# A nanobody against an Actinomycetota acyl carrier protein

The surface covered by this nanobody is a mostly helical patch of an acyl carrier protein from Actinomycetota. It is bordered by loops and mixes charged side chains with aliphatic and aromatic ones.

Target sequence: MRKKGELVSDHTYEDRLAIREALQQFGRLNRPVAQLSDDSDLFAVGFTSHATVNVMLAIEDALDIEFPDELLNRSTFASIDSLAGAVQLSRGQL

Starting nanobody: DVQLVESGGGSVQAGGSLRLSCAASGRIPSNTIMAWFRQAPGKEREFVVAIFWSSGVTSYADSVKGRFTISVDNAKDTVYLQMNSLKPEDTAVYYCAAGRLGRGSSPSEDYWGLGTQVTVSS

Predicted structure:
């Protein structure tokens, strides 16, 4: 019997999928999220500070997390990579 | 329970195409993530692509982006992986996996297929 939670030893793909969905639904980007790499500069493709709030809330709801205030800055929202890092920190890995 | 059965693997020459199928038995909840992973001999299992069942939003590994396409057929409870422009580096056992997002205790419901071999010769 395989231990539960072993789909991946690493859940980062789930985080990145939820981030991409939130960006597609609420990011108001000027190009499809499917065309972005994980290190693409989101602000360069139309991500506004107003949209970051909606995207943050969508990520928090999808992943059942809450971003700490310390992570609520522009650099956190600059890329899918930076958002994924913030998600991992928010899971209480400290 | 969900059971996953992969099919469509085989041997092709570099530049060729294959289409993998992953048939799910049982009911697929709307918050399901379907994913493909692969494992080459002597290497760790690596992520290939994932898709939200309900929305169709996808995330691809950089190594396959632009060459592989995931899709779903809700009527058949089946996920497809169209693999084009295949390279010898794509040789691996490909696994279909299913998990659920947004449940605090849901990691325990992840399911894996037995895998299908893909061999790409130069």
């Amino acid at each position: 019997m395989r231990k539960k939670g072993e789909l991946v030893s690493d859940h980062t793909y789930e985080d990145r999928l939820a981030i991409r969905e939130a960006l597609q639904q609420f990011g108001r980007l000027n190009r499809p999220v499917a065309q972005l790499s994980d290190d693409s500069d989101l602000f360069a493709v139309g991500f506004t500070s107003h949209a970051t709030v909606n995207v943050m809330l969508a990520i928090e709801d999808a992943l059942d997390i809450e971003f700490p205030d310390e992570l609520l800055n522009r650099s956190t929202f600059a890329s899918i990579d930076s958002l994924a890092g913030a998600v991992q920190l928010s899971r209480g890995q400290l | 329970d969900v059971q996953l059965v992969e099919s469509g693997g085989g041997s092709v020459q570099a530049g060729g195409s294959l289409r993998l199928s992953c048939a799910a038995s049982g009911r697929i909840p709307s918050n399901t993530i379907m994913a493909w992973f692969r494992q080459a001999p002597g290497k760790e299992r690596e992520f290939v692509v994932a898709i939200f069942w309900s929305s169709g939003v996808t995330s691809y590994a950089d190594s396959v982006k632009g060459r592989f396409t995931i899709s779903v057929d809700n009527a058949k409870d089946t996920v497809y992986l169209q693999m084009n422009s295949l390279k010898p580096e794509d040789t691996a056992v490909y696994y279909c996996a299913a998990g659920r997002l947004g449940r605090g205790s849901s990691p325990s419901e992840d399911y894996w297929g037995l895998g299908t071999q893909v061999t790409v010769s130069s």

Every structure is a prediction, and every effect comes from a computed assessment of the interface, not a measurement. Residues are numbered sequentially along each chain, without an antibody scheme. Each step makes substitutions in the best design so far, and residues belong to the binder unless labelled as the target's.

## 1. S105P

With S105P in CDR3, computed binding goes down. Neither the starting design nor the variant can be placed reliably on the target, so the comparison is uncertain and contacts cannot explain it. Serine stays.

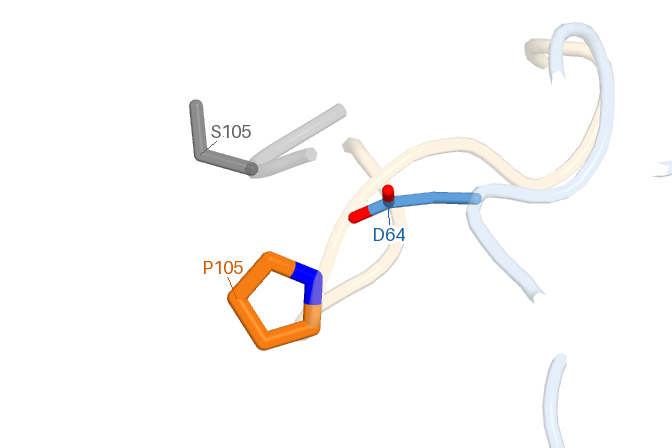
S105P near target D64, with the old binder laid onto the new pose, the old side chain gray, the new one orange and the target blue. Each close-up shows one of several predicted models, with close polar atoms joined by dashes; a bond that most other predictions lack is treated as absent in the text.

## 2. D110K

D110K reverses a charge in CDR3 and is expected to help. The nanobody now takes up a defined pose, in which K110 forms a salt bridge with target E14 and a hydrogen bond to target Y13. An aspartate here would probably be repelled by that glutamate. This becomes the best design so far.

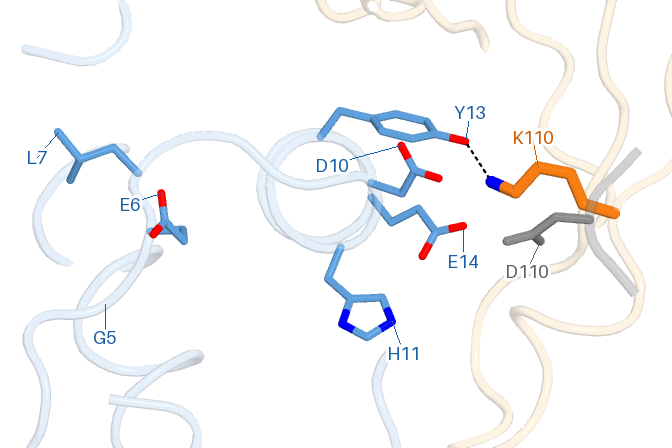
D110K with target residues including D10, H11, Y13 and E14.

## 3. L101F

The modelled interaction gets weaker with L101F in CDR3. Leucine lightly brushes target E14, A18, A62 and L63, while phenylalanine presses against target E14 and L63. R103 gains contact with target D64, but K110 loses its hydrogen bond to target Y13. The ring may fit only by disturbing the loop, and leucine is retained.

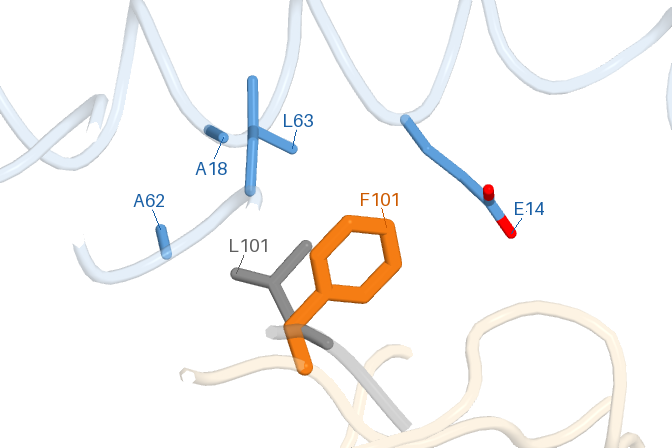
L101F among target E14, A18, A62 and L63.

## 4. L101E and G102I

Pairing L101E with G102I in CDR3 has a strongly negative predicted effect. Previously the G102 backbone bonds to that of target A62; now no dependable pose remains. A carboxylate near target E14 or a branched residue replacing flexible glycine could be responsible. Neither is kept.

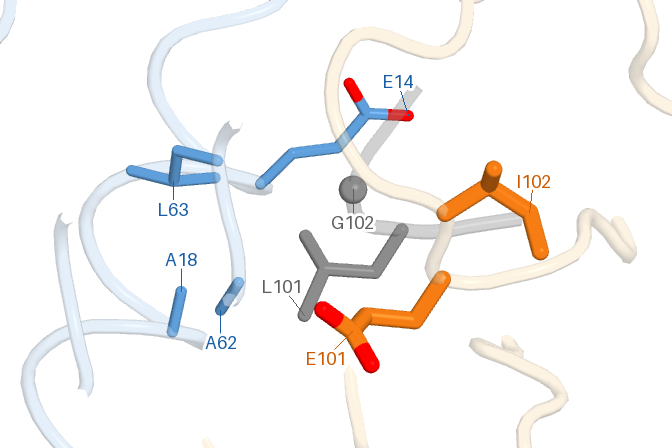
L101E and G102I with target E14, A18, A62 and L63.

## 5. S55F and G102D

Computed binding falls sharply with S55F in CDR2 and G102D in CDR3. The binder's placement becomes uncertain. Phenylalanine lacks the hydroxyl through which S55 bonds to target E21, and aspartate brings negative charge toward an acidic region. Either could matter, and both are dropped.

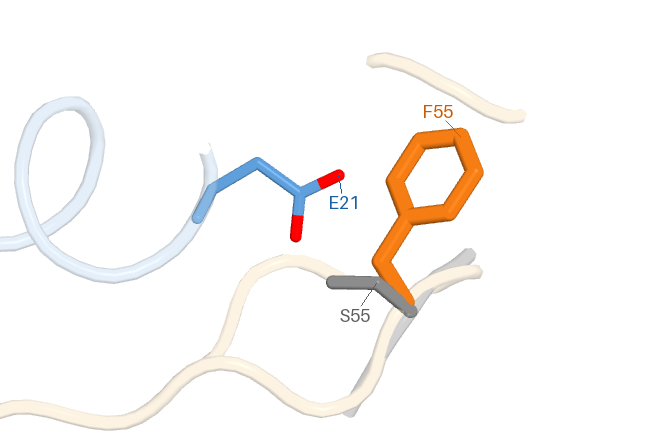
S55F beside target E21, with the variant laid onto the earlier design's pose.

## 6. A50S and G104A

A50S in CDR2 and G104A in CDR3 are together expected to hurt greatly. Beforehand, A50 rests on target Y13 and G104 grazes target D64; afterward the pose is unresolved. A hydroxyl may spoil a nonpolar contact, or an added methyl may restrict the loop. The pair is discarded.

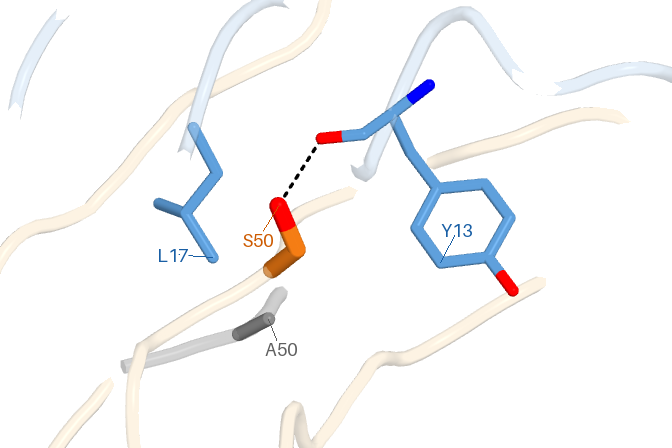
A50S near target Y13 and L17.

## 7. F52Y and V57R

Two CDR2 substitutions, F52Y and V57R, make the modelled interaction much weaker. F52 lies against target L17 and E21, and V57 against target R20, E21 and Q24. The variant has no trustworthy pose and is set aside. Larger, more polar side chains may crowd this helix face, and arginine could repel target R20.

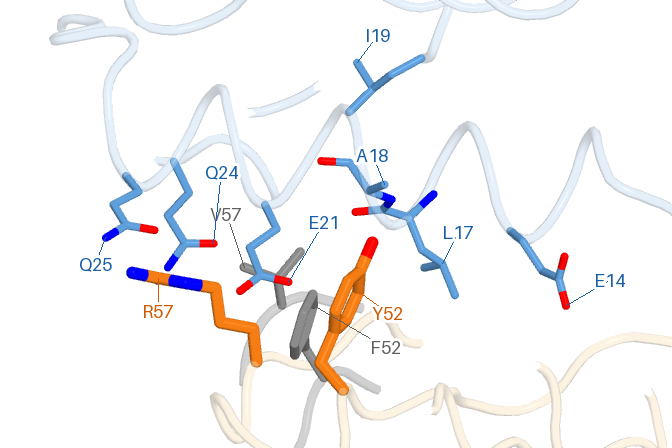
F52Y and V57R with target residues including L17, E21 and Q24.

## 8. S55R and S59G

The predicted effect of S55R with S59G, both in CDR2, is negative. R55 replaces a hydrogen bond to target E21 with packing and a salt bridge, while I33 and A35 settle against target E14 and Y13 respectively. However, G59 only skims target L17 and R20, where serine sits firmly on the leucine. Lost packing or added flexibility may outweigh the gains. Both serines stay.

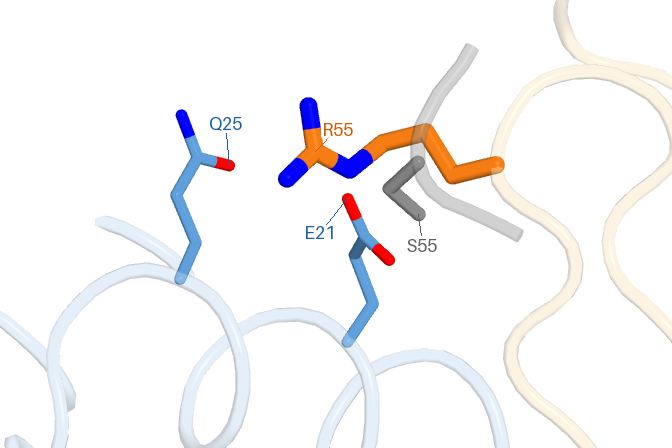
S55R near target E21 and Q25.

## 9. V57Y and G102Q

With V57Y in CDR2 and G102Q in CDR3, computed binding drops steeply. The valine's fit on the target helix and the glycine's backbone bond to target A62 give way to an undefined pose. Either site may lack room for the larger residue, and neither substitution is carried forward.

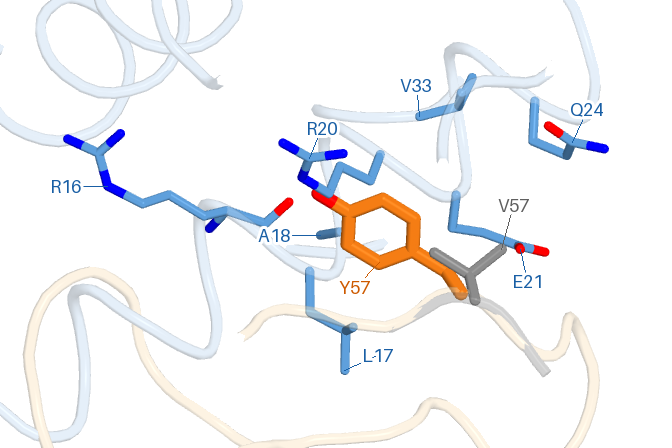
V57Y near target R20, E21 and Q24, with the variant laid onto the earlier design's pose.

## 10. T58Y and S106Y

The modelled interaction gets stronger with T58Y in CDR2 and S106Y in CDR3. T58 scarcely reaches target L17 and R20, whereas Y58 leans on target A34. S106 has no lasting partner, but Y106 makes a backbone hydrogen bond to target H11.

The pose also shifts. The G102 backbone exchanges target A62 for target E14 and R91, and R103 takes over bonding to the target A62 backbone. The benefit may lie partly in this rearrangement and cannot be assigned to either tyrosine. Both enter the best design so far.

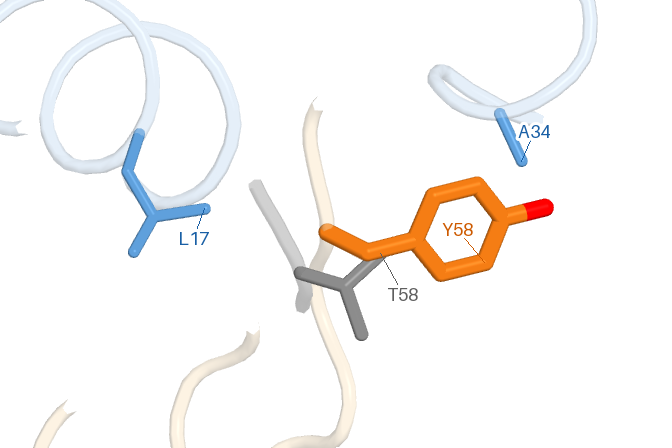
T58Y with target L17 and A34.

## 11. S105P

On this new background, S105P has a large negative predicted effect. Serine and proline both make only glancing contact with target R91, but the pose moves. G102 loses its bond to target R91, and R103 lets go of target A62 and L63. Proline's rigidity seems to act through its neighbours in this loop. It is not adopted here.

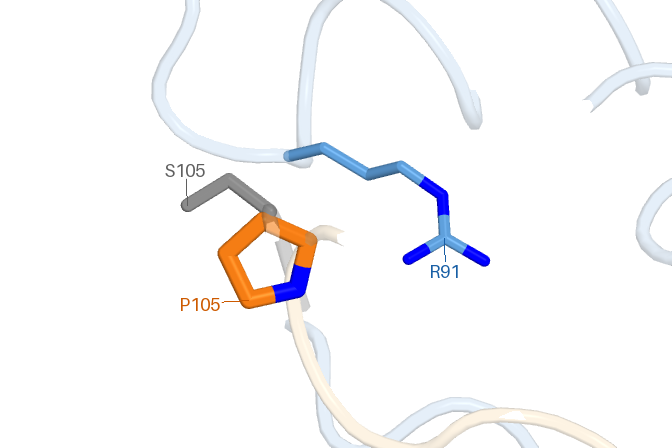
S105P beside target R91.

## 12. S105G and K110D

S105G and K110D in CDR3 send computed binding far down. S105 hardly meets the target, but K110 now has a backbone bond to target E6, packing on target V8 and Y13, and its bonds to target Y13 and E14. The variant lacks a reliable pose and is rejected. Step 2 suggests the charge reversal is to blame, though glycine may contribute.

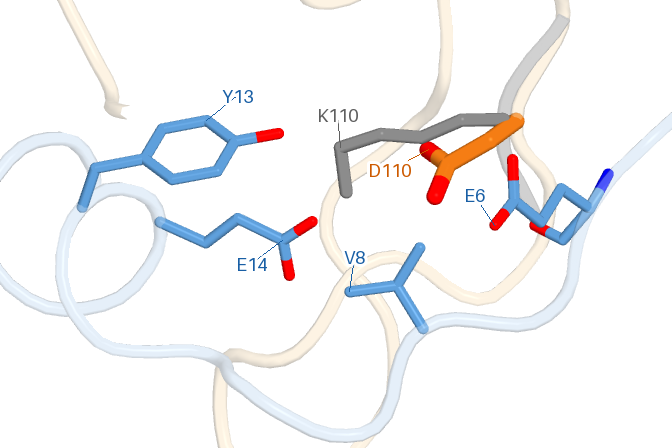
K110D with target E6, V8, Y13 and E14, the variant laid onto the earlier design's pose.

## 13. Y106W and Y111I

Y106W with Y111I, both in CDR3, is expected to hurt badly. The Y106 backbone bonds to target H11 and Y111 covers target K4 and G5, but the variant cannot be placed with confidence. The bulkier indole or the lost ring at 111 might explain this. Both tyrosines remain.

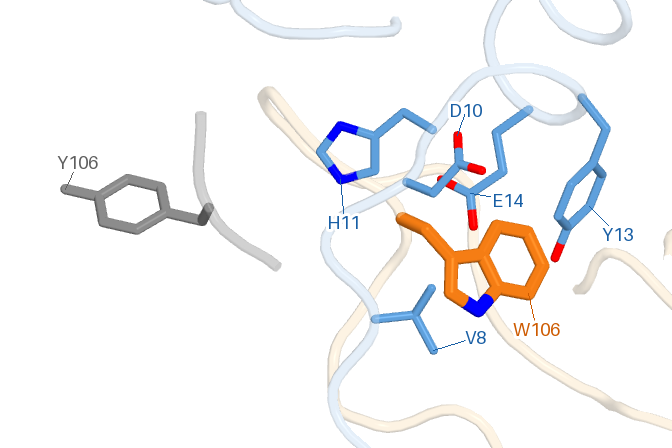
Y106W near target D10, H11 and E14, with the variant laid onto the earlier design's pose.

## 14. A35P and Y106R

Computed binding is essentially unchanged by A35P in CDR1 and Y106R in CDR3. Proline fits more closely against target Y13 than alanine does, while R106 gives up the bond to target H11. As the pose shifts, F52 and L101 leave target A18, and K65 moves away from the like charge of target R20. Gains and losses plausibly cancel, and the best design so far stands.

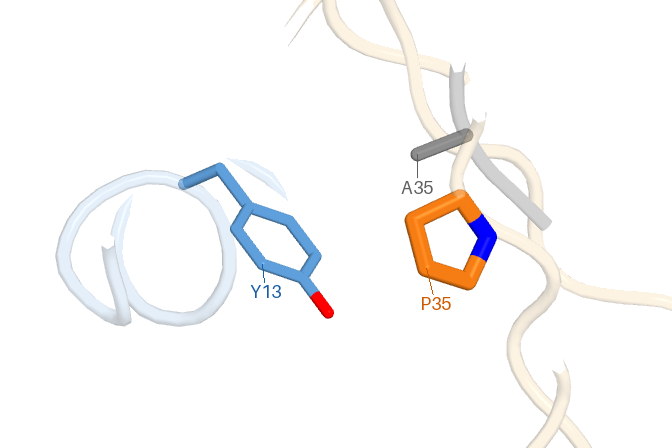
A35P beside target Y13.

## 15. G102S and S105P

Computed binding goes up when G102S accompanies S105P in CDR3. S102 keeps the backbone bonds to target E14 and R91, adds a side-chain hydrogen bond to that glutamate and nestles against target H11. The light contact at 105 moves from target R91 to target H11, and R103 gains a bond to the target D61 backbone. Meanwhile Y106 and S108 lose their bonds to target H11 and E14 respectively, and E109 leaves target L7.

Since proline alone is strongly unfavourable in step 11, serine makes the difference, probably by securing the loop with its small hydroxyl. Both substitutions are carried forward.

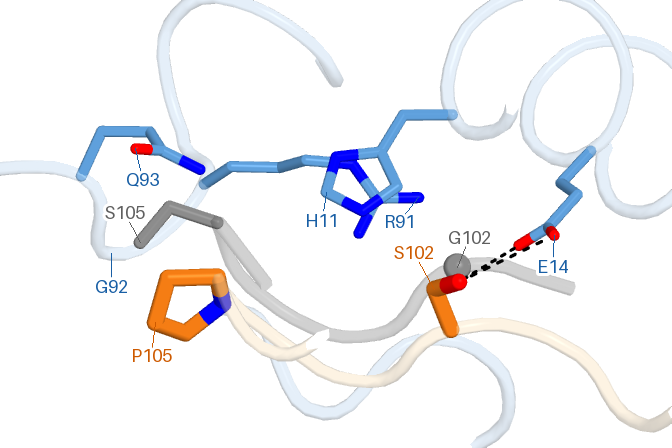
G102S and S105P with target residues including H11, E14 and R91.

## 16. F52I

The predicted effect of F52I in CDR2 is about neutral. Isoleucine covers target L17 and E21 as phenylalanine does, although L101 loses contact with target A62. Nonpolar bulk appears sufficient here without a ring. Phenylalanine stays.

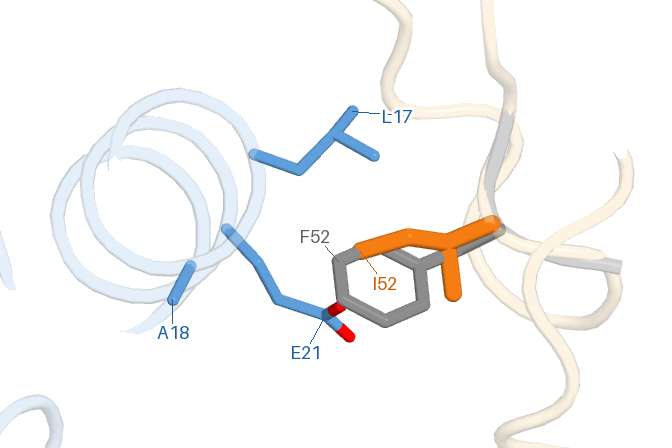
F52I with target L17, A18 and E21.

## 17. S102Y and K110T

The modelled interaction becomes far weaker with S102Y and K110T in CDR3. These replace side chains that both bond to target E14, and no convincing pose survives. Tyrosine may be too large, and threonine cannot form the salt bridge, but their effects cannot be separated. Neither is kept.

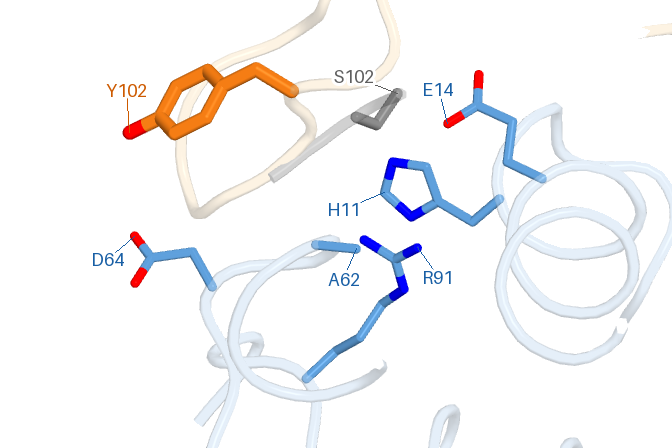
S102Y near target H11, E14 and R91, with the variant laid onto the earlier design's pose.

## 18. P107A

P107A in CDR3 leaves computed binding roughly level. Proline just reaches target H11, and alanine similarly brushes target V8 and H11. R103 loses its bond to the target D61 backbone, apparently at little cost. The position looks peripheral, and proline is retained.

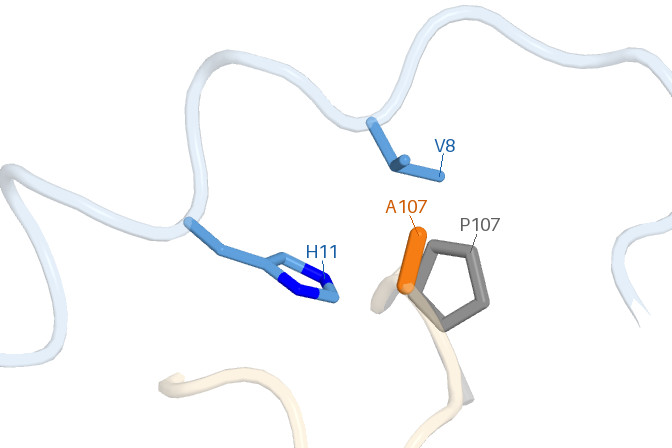
P107A near target V8 and H11.

## 19. F52A

F52A in CDR2 is expected to hurt. Alanine makes only faint contact with target L17 and E21, which phenylalanine covers well. L101 again loses target A62, but that also happens with the neutral F52I, so the missing bulk is the likelier cause. The substitution is dropped.

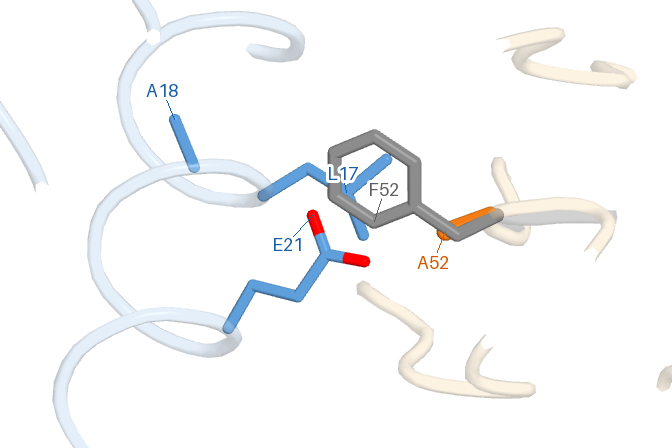
F52A with target L17, A18 and E21.

## The resulting design and the target's preferences

The best design overall comes from step 15 and carries T58Y, G102S, S105P, S106Y and D110K. Its predicted binding is far better than that of the start, and its interface is modelled with moderate confidence.

Final nanobody: DVQLVESGGGSVQAGGSLRLSCAASGRIPSNTIMAWFRQAPGKEREFVVAIFWSSGVYSYADSVKGRFTISVDNAKDTVYLQMNSLKPEDTAVYYCAAGRLSRGPYPSEKYWGLGTQVTVSS

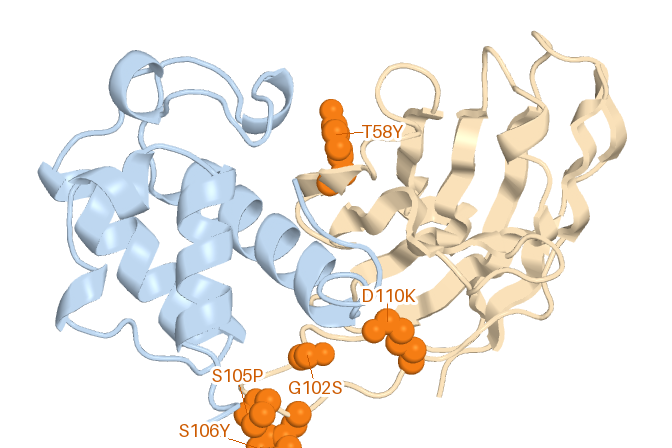
The whole final complex, with the target pale blue, the binder pale orange and side chains that differ from the start as orange spheres.

The predictions favor a binder organized around target Y13 and E14. Lysine at 110 bonds to both, and a small hydrogen-bonding serine at 102, tested only alongside P105, also engages the glutamate. F37, F47 and A50 give the target tyrosine nonpolar surroundings. Leucine is preferred to phenylalanine at 101, while R103 and G104 bond to the target backbone from D61 to L63, and the arginine pairs with target D64.

Along target L17 to Q24, the modelled interface uses a substantial hydrophobic residue at 52, a hydroxyl at 55 and a compact valine at 57, with Y58 reaching target A34.

The predictions argue against negative charge at 110, alanine at 52, and proline at 105 while 102 is glycine. Residues larger than serine at 102 or valine at 57 also look risky, although that evidence comes entirely from paired substitutions.